# An antibody against an acidic face of RimO, mutation by mutation

The surface this antibody covered was mostly helical, with leucine, isoleucine and phenylalanine side chains lying among aspartates, glutamates and lysines, and a loop and a short strand alongside. It belonged to the MTTase N-terminal domain of RimO, the ribosomal protein uS12 methylthiotransferase of Leptospira biflexa serovar Patoc. Every structure and binding outcome here was computed, with nothing measured.

Target: KSFFITTLGCPKNTVDSMAMHQSLLKEGLLPAAGPEASDFHLVNTCTFIQDATKETIQTILDSIDIKKQNKQKLVVVGCFAERAGKEISDDLPEVDLHFGTGKYDKAGEILRKNFP

Starting antibody Fv: VH: QVQLVESGGGVVRPGRSLRLSCAASGFTVRYYHMNWVRQAPGKGLEWVAYITYRQSSEYYRDSVKGRFTISRDDSKNTLYLQMNSLRTEDTAVYYCARRQLLLFLLVTGGKLEVVWGLGTTVTVSS VL: DIVMTQSPLSLSVTPGEPASISCRSSQSYLNSEGYTDADWYLQKPGHSPQLLIYLTSKRASGVPDRFSGSGSGTEYTLKISRVEAEDVGVYYCMQKFKGLNTFGQGTKLEIK

Predicted starting complex, target first:
Amino acid sequence: KSFFITTLGCPKNTVDSMAMHQSLLKEGLLPAAGPEASDFHLVNTCTFIQDATKETIQTILDSIDIKKQNKQKLVVVGCFAERAGKEISDDLPEVDLHFGTGKYDKAGEILRKNFP
Amino acid sequence: QVQLVESGGGVVRPGRSLRLSCAASGFTVRYYHMNWVRQAPGKGLEWVAYITYRQSSEYYRDSVKGRFTISRDDSKNTLYLQMNSLRTEDTAVYYCARRQLLLFLLVTGGKLEVVWGLGTTVTVSS
Amino acid sequence: DIVMTQSPLSLSVTPGEPASISCRSSQSYLNSEGYTDADWYLQKPGHSPQLLIYLTSKRASGVPDRFSGSGSGTEYTLKISRVEAEDVGVYYCMQKFKGLNTFGQGTKLEIK
Repeated sequence: KSFFITTLGCPKNTVDSMAMHQSLLKEGLLPAAGPEASDFHLVNTCTFIQDATKETIQTILDSIDIKKQNKQKLVVVGCFAERAGKEISDDLPEVDLHFGTGKYDKAGEILRKNFP
Repeated sequence: QVQLVESGGGVVRPGRSLRLSCAASGFTVRYYHMNWVRQAPGKGLEWVAYITYRQSSEYYRDSVKGRFTISRDDSKNTLYLQMNSLRTEDTAVYYCARRQLLLFLLVTGGKLEVVWGLGTTVTVSS
Repeated sequence: DIVMTQSPLSLSVTPGEPASISCRSSQSYLNSEGYTDADWYLQKPGHSPQLLIYLTSKRASGVPDRFSGSGSGTEYTLKISRVEAEDVGVYYCMQKFKGLNTFGQGTKLEIK
């Protein structure tokens, strides 16, 4: 099983994405060349300002288009998922899983639990 | 003014087909989650199907999967429900409903609104 | 699939008195991070349904503040602090999970 991480916005998210990357490797997942080629597409989100929120929503919607064409799982993580988890769950059933900040180093365990 | 008008209901025998239409005015159906909800005589509400904002992902209650198809025609601003292999248990008033996305309220503010049509009656009897 | 069970199925309330309706979702294990909530709808006699509460506790547009919602996990409650004659109808809870929407069986509220 392969993964790809799309990282939005800021230097902190890059560090958090590296923690997720290591957690996924630890669970036996392999990095993919791009989102289209992955079994798991993780979008690490940013919400510092209103324009970042609009950008994040648009990126998630575009990632749904990619998942529909490529039979993959879409996982939304980070600040937006933390803030808007219930809204994502209600509005975007195409998102297979979402979790907030503070769980980046557990991403591999979370995926294994939800997608055995 | 936002309005939803259902049509296409009628009386049919089991095994036959009907196509329900929901004509929308005052908004563009592609930019909302669009739903079919039914209510059998004297019974409660039952969600039948919905089609998602933009991506047009389709979701169905188990009892109608494979028999019903939700769709929308953006050029006619109309939502459809194709109902095949109808059963007596499908007898109900069918409502069309528009639901705003909560995610966009995070940007614009405001309170969630769901807009309903008046319904169209489907009777399946032998 | 989620089954939503409402209690009571019927209640008769003296005007001005409080009312409370509960809703329990079936125990299905969610493979998500537990992001759950419930909506509440009212269907007045002869009318289409209308949204009252979304995201468990937020009032929809035009809904008076005597209506409130609460709950988490599998248990949700709608409260009416002082019932009025216009509140007559059938109340439904509803939960969404992975594209599936499930209504409770409804609670009929009548005035004594």

Antibody residues carry HC for the heavy chain or LC for the light chain, and residues without a prefix belong to the target. Numbering is sequential along each chain.

In the starting model, CDR-H3 lay across Ile57, Phe80, Glu87 and Asp91, while CDR-H2 reached Leu61, Asp65, Lys68 and Glu94. The light chain sat near Lys86, Asp90 and His98. Each mutant was built on the running best, initially this design.

## HC L106N

The way I read the prediction, HC L106N was a large loss for binding. In CDR-H3, HC Leu106 had rested against Phe80 and Glu87. Asparagine hydrogen-bonded to Glu87 but let go of Phe80, and HC Arg54 lost its salt bridges farther away. A polar amide was probably a poor substitute for leucine beside an aromatic ring. The mutation was dropped.

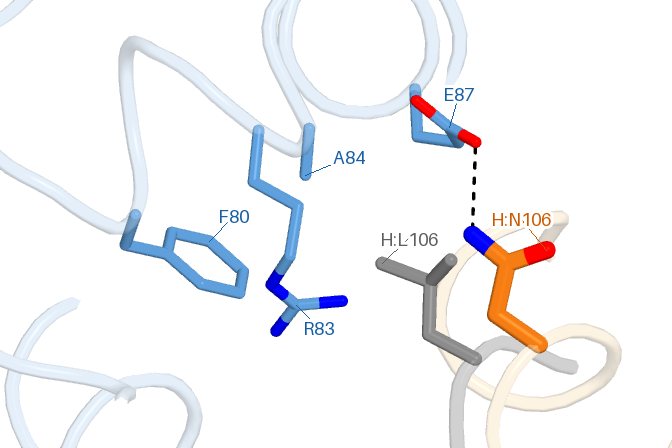
HC L106N near Phe80 and Glu87, with the old side chain gray, the new one orange and target residues blue. Only one of the repeated predictions is pictured each time, with dashes for its possible hydrogen bonds; some don't hold up in repeat predictions, and the text doesn't count them.

## HC L101G and LC Y35H

Under HC L101G and LC Y35H, predicted affinity moved downward. HC Leu101 in CDR-H3 had leaned on Asp91, which glycine hardly reached. In CDR-L1, LC His35 touched Lys86 in place of the tyrosine's Gly85 and His98. Removing the leucine may have left a gap and loosened the loop, though this pair could not separate the two effects. Neither was kept.

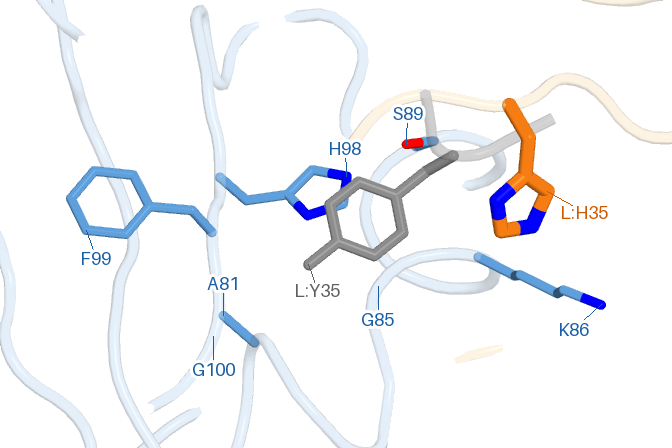
LC Y35H beside Gly85, Lys86 and His98.

## HC H33Y, HC Y59I and LC K96R

Introduced together, HC H33Y, HC Y59I and LC K96R compromised the modelled affinity. HC Tyr33 in CDR-H1 preserved the hydrogen bond to the Asp91 backbone, and LC Arg96 in CDR-L3 made a salt bridge with Asp90. In CDR-H2, however, HC Ile59 largely withdrew from Pro93, and HC Gln55 lost its hold on Leu61 and Ile64. Those losses may have outweighed the new charge pair. The starting design stayed.

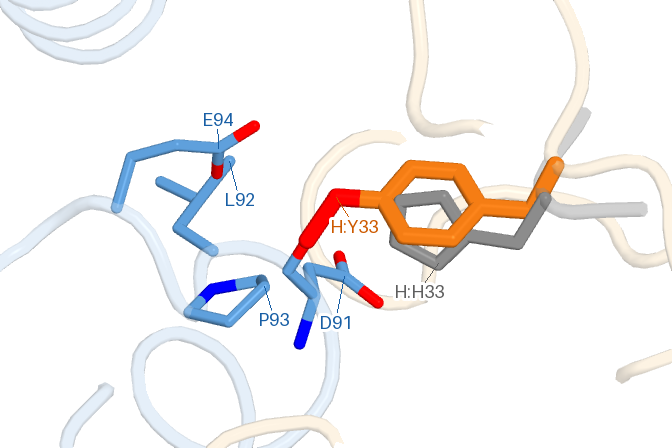
HC H33Y beside Asp91, Pro93 and Glu94.

## LC S32A

The computed ranking placed LC S32A level with the running best. LC Ser32 in CDR-L1 had no consistent partner, and alanine gained a hydrogen bond to Asn114 through its backbone. This peripheral bond apparently added little, and the mutation was not retained.

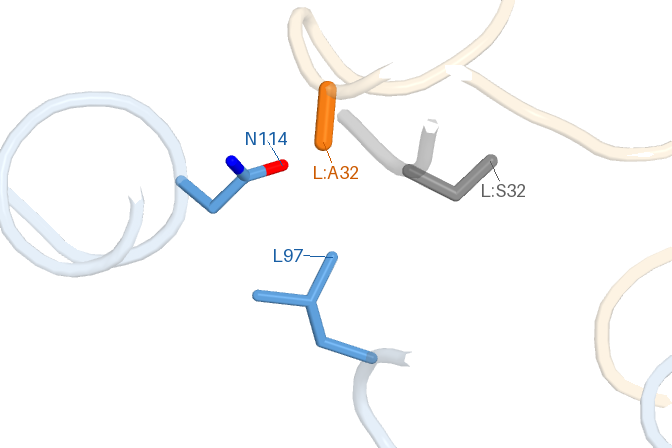
LC S32A near Leu97 and Asn114.

## LC S32I

In silico, LC S32I raised affinity for the target. Neither serine nor isoleucine held a lasting contact in this comparison, so the contacts did not explain the gain. The mutant became the running best.

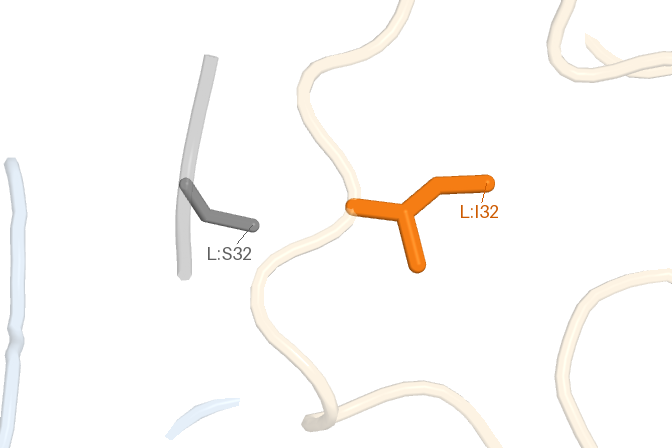
LC S32I, with the old binder laid onto the new pose and no target residue close enough to draw.

## HC Q55T, HC L101F and LC D37N

HC Q55T, HC L101F and LC D37N together appeared beneficial to predicted binding. Where HC Leu101 had touched only Asp91, phenylalanine also reached the hydrophobic Ile57, Leu61 and Leu92. In CDR-L1, LC Asp37 had held a negative charge close to Asp90; asparagine removed that charge and hydrogen-bonded to the Lys86 backbone. HC Thr55 gave up the glutamine's hydrogen bonds to Leu61 and Asp65 and bonded to Glu94.

Fuller hydrophobic packing and less repulsion were both plausible reasons, but no mutation was tested alone. All three were carried forward.

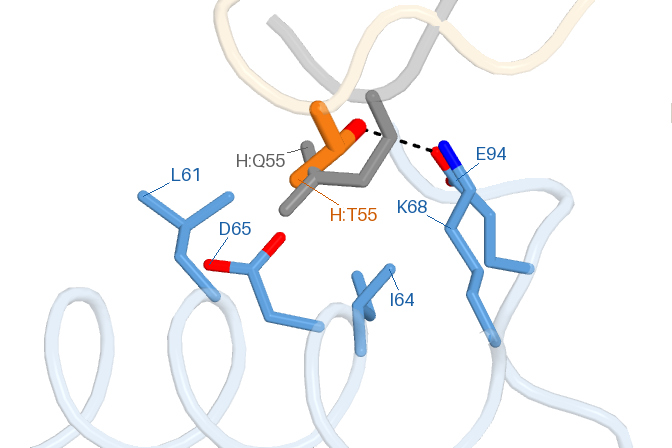
HC Q55T among Leu61, Ile64, Asp65, Lys68 and Glu94.

## HC V107I and LC N31D

As I read the models, HC V107I with LC N31D was a non-event for binding. HC Ile107 in CDR-H3 lay against Thr53 and Lys54, just as valine had. In CDR-L1, LC Asp31 only grazed Ser89, where asparagine had lacked a regular partner. Neither seemed to offer the target much new, and neither was kept.

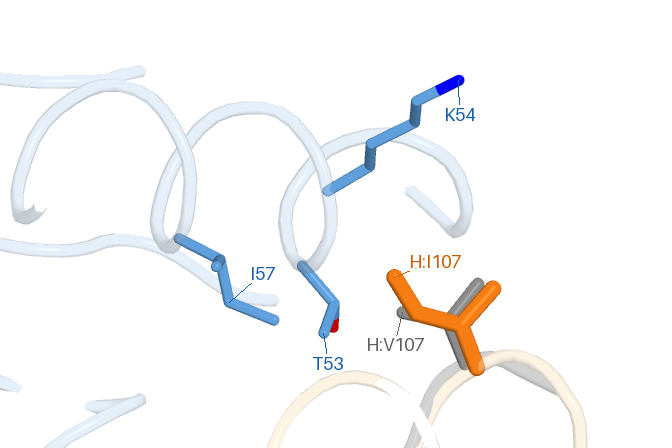
HC V107I beside Thr53, Lys54 and Ile57.

## HC V107I and LC E33N

Under HC V107I and LC E33N, computed affinity did not move. HC Ile107 stayed on Lys54 and traded Thr53 for Ile57. LC Glu33 in CDR-L1 had formed a salt bridge with Lys103 while sitting near the like-charged Glu82. Asparagine shed both interactions, which may have cancelled out, and bonded to the His98 backbone. The running best stood.

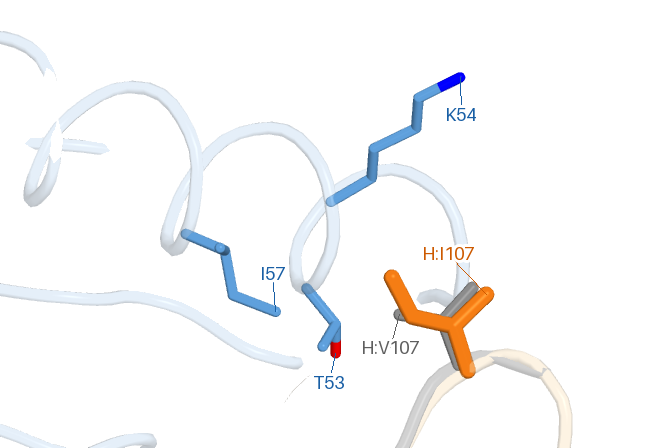
HC V107I with Thr53, Lys54 and Ile57.

## HC R54T, HC L102Y and HC L106H

With HC R54T, HC L102Y and HC L106H introduced, predicted affinity was conserved. HC Thr54 in CDR-H2 lost the arginine's salt bridges to Asp62 and Asp65. In CDR-H3, HC Tyr102 kept Glu87 and its backbone bond to Asp91 but left Asp90, while HC His106 lost Phe80.

New contacts from HC Phe104 to Lys54 and Leu61 may have compensated, though the contacts did not fully explain the tie. Losing the Phe80 contact was evidently not always costly. The set was not adopted.

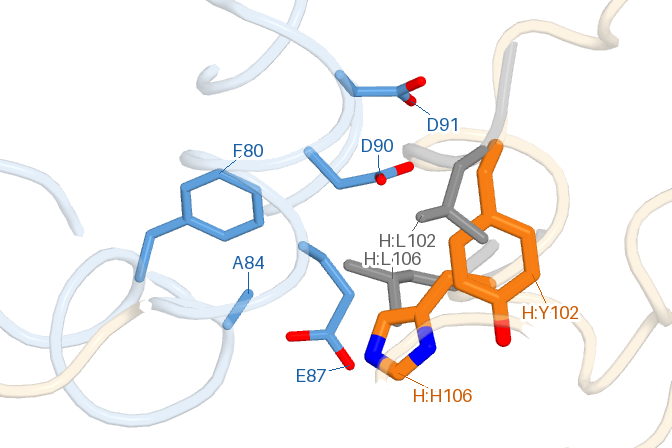
HC L102Y and HC L106H near Phe80, Glu87, Asp90 and Asp91.

## LC G99P

Modelling placed LC G99P slightly below the running best. Glycine and proline alike only brushed Pro93 from CDR-L3, but the heavy chain lost contacts with Leu61, Asp91 and Glu94. Proline restricts the backbone and may have nudged the whole pose. Glycine stayed.

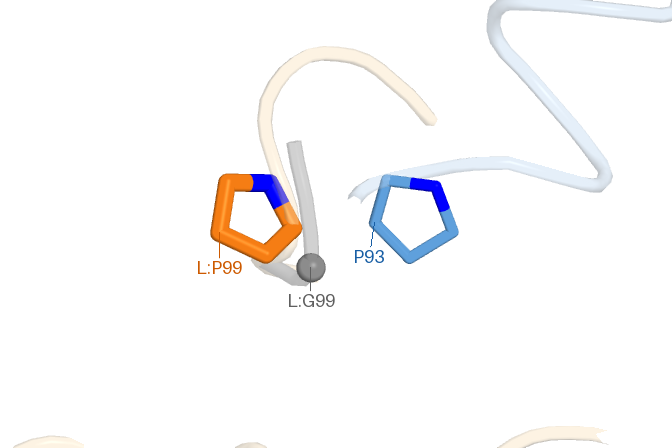
LC G99P beside Pro93.

## HC T55I, LC I32W and LC K98I

In silico, HC T55I, LC I32W and LC K98I lowered affinity slightly. HC Ile55 could not make the threonine's hydrogen bond to Glu94. LC Ile32 touched Ile110 in this comparison, and tryptophan added Phe99 and Lys103. In CDR-L3, LC Ile98 lost the lysine's hydrogen bonds to the backbone of Val95 and Asp96. The extra packing perhaps fell short of repaying the polar losses, and the mutant was set aside.

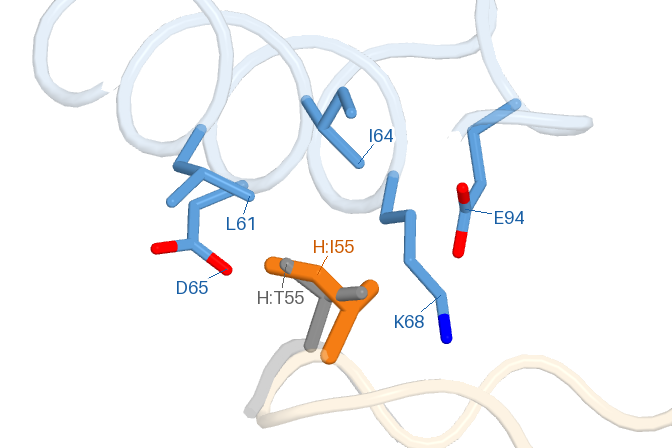
HC T55I near Ile64, Lys68 and Glu94.

## LC E33N

LC E33N alone appeared inconsequential for modelled binding. Asparagine remained against Phe99 while losing both the attraction to Lys103 and the repulsion from Glu82. A salt bridge may be worth little when a like charge sits next door. The running best was unchanged.

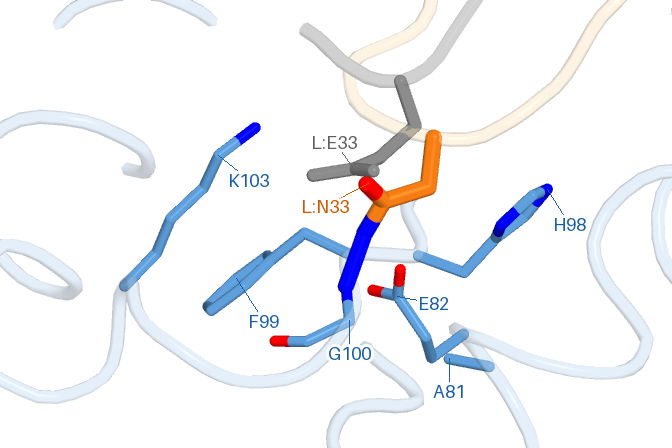
LC E33N near Glu82, Phe99 and Lys103.

## HC F104L and LC Y35H

To my eye, the prediction made HC F104L with LC Y35H a non-event. HC Phe104 had rested on Ile57, whereas the smaller leucine found no stable partner. LC His35 kept Gly85, Lys86 and Ser89, and exchanged the tyrosine's hydrogen bond to the Ala81 backbone for one to His98. Histidine seemed able to do much of the tyrosine's job here. Neither mutation was retained.

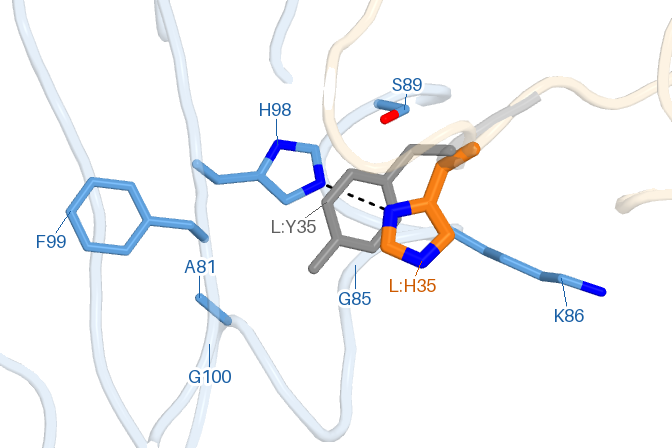
LC Y35H among Ala81, Gly85, Lys86, Ser89 and His98.

## HC S57Y, LC N37D and LC K98L

Under HC S57Y, LC N37D and LC K98L, predicted affinity moved sharply downward. HC Tyr57 in CDR-H2 reached Ile64 and Lys68 but lost the serine's hydrogen bond to Glu94, and HC Thr52 lost its own bond to Glu94. LC Asp37 formed a salt bridge with Lys86, yet restored a charge that had earlier sat near Asp90. LC Leu98 gave up the lysine's bonds to Val95 and Asp96. Any of these could have contributed, and all were discarded.

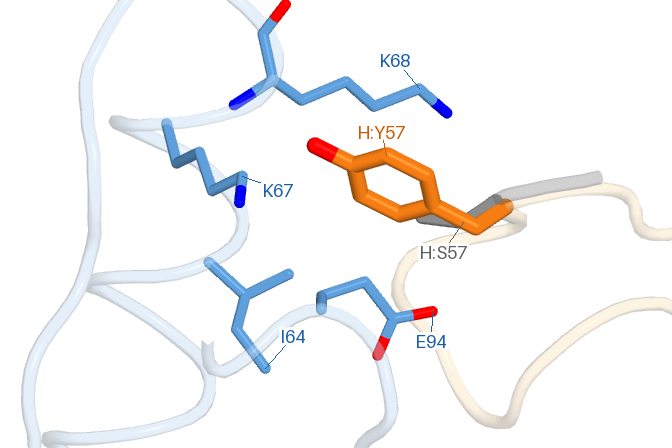
HC S57Y beside Ile64, Lys68 and Glu94.

## HC T55I and LC Y35H

Introducing HC T55I and LC Y35H conserved the computed affinity. HC Ile55 lost the Glu94 hydrogen bond but added packing against Leu61 and Lys68, possibly an even trade. LC His35 stayed against Gly85, Lys86 and His98 without the tyrosine's hydrogen bonds. The pair was not carried forward.

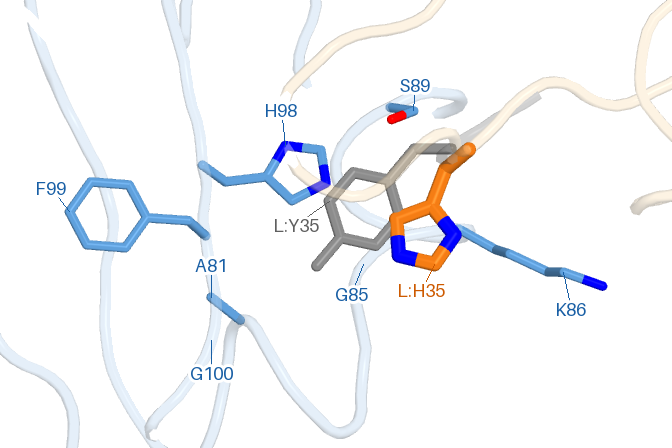
LC Y35H with Gly85, Lys86 and His98.

## HC S56E

The calculation placed HC S56E level with the running best. HC Ser56 in CDR-H2 had scarcely met Lys68. Glutamate bonded to that lysine through its backbone but formed no salt bridge, so the added charge apparently went unused. The mutation was left out.

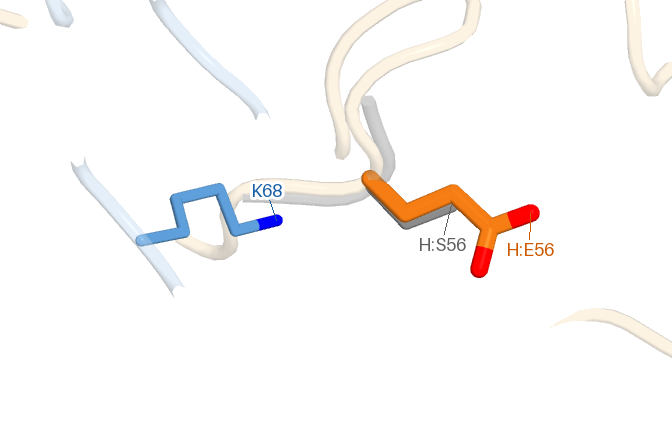
HC S56E beside Lys68.

## LC N31E

In silico, LC N31E did not alter affinity. LC Asn31 had no persistent contact, and the longer glutamate only skimmed Leu97 and Asn114. Like aspartate before it, it seemed to find no useful partner, and it was not kept.

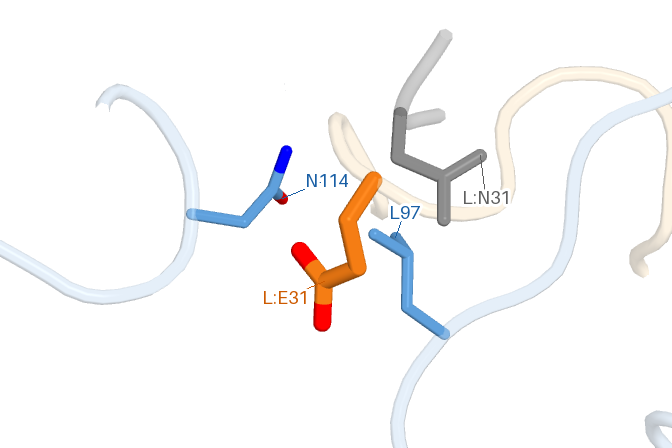
LC N31E near Leu97 and Asn114.

## HC S56G and LC E33N

HC S56G with LC E33N appeared slightly beneficial to predicted binding. HC Gly56 stayed at the fringe of Lys68, as serine had. LC Asn33 dropped the glutamate's interactions with Glu82 and Lys103 and only brushed Leu97, His98 and Phe99. These contacts did not explain the gain. Since LC E33N alone had been neutral, glycine's backbone freedom or the combination may have helped. Both were kept.

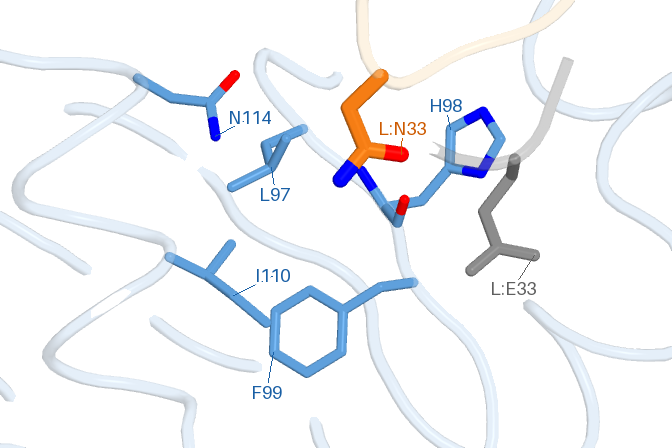
LC E33N near Leu97, His98 and Phe99, with the old binder laid onto the new pose.

## The best design

The overall best carried HC Q55T, HC S56G, HC L101F, LC S32I, LC E33N and LC D37N. Its predicted binding ranked far above the start, with a confidently modelled interface.

Final sequence: VH: QVQLVESGGGVVRPGRSLRLSCAASGFTVRYYHMNWVRQAPGKGLEWVAYITYRTGSEYYRDSVKGRFTISRDDSKNTLYLQMNSLRTEDTAVYYCARRQFLLFLLVTGGKLEVVWGLGTTVTVSS VL: DIVMTQSPLSLSVTPGEPASISCRSSQSYLNINGYTNADWYLQKPGHSPQLLIYLTSKRASGVPDRFSGSGSGTEYTLKISRVEAEDVGVYYCMQKFKGLNTFGQGTKLEIK

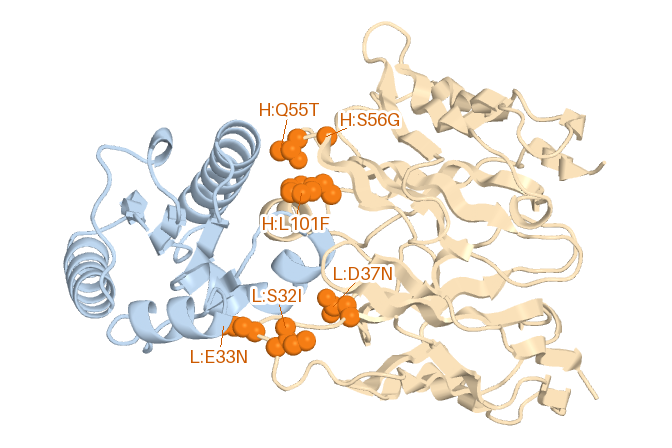
The final complex, with the target pale blue, the binder pale orange and side chains that differ from the start as orange spheres.

## What this target wants from a binder

The predictions favored a hydrophobic CDR-H3. HC Phe101 and HC Leu103 together covered Ile57, Leu61, Phe80 and Leu92, while the backbones of HC Leu102 and HC Leu103 bonded to Asp91. Leucine was the safer choice at HC 106: asparagine was very costly, although histidine was tolerated in one combination.

Around that core, the favored design met acidic residues with polar or positive partners. Small hydroxyl side chains at HC 52, HC 55 and HC 57 bonded to Glu94, though HC 55 could also take isoleucine. HC His33 bonded to Asp91, and HC Arg99 and LC Lys96 paired with Asp90. Neutral LC Asn37 and positive LC Lys98 held the target's backbone. At the edges, the models preferred isoleucine at LC 32 and, slightly, HC Gly56 with LC Asn33, for reasons the contacts left open.

Beyond asparagine at HC 106, the predictions argued mildly against proline at LC 99. They also suggested caution with glycine at HC 101, bulk at HC 57, an acid at LC 37, hydrophobic replacements for LC Lys98, and the trio of HC Tyr33, HC Ile59 and LC Arg96, all judged only in combinations. Extra acids at LC 31 or HC 56 brought no predicted benefit.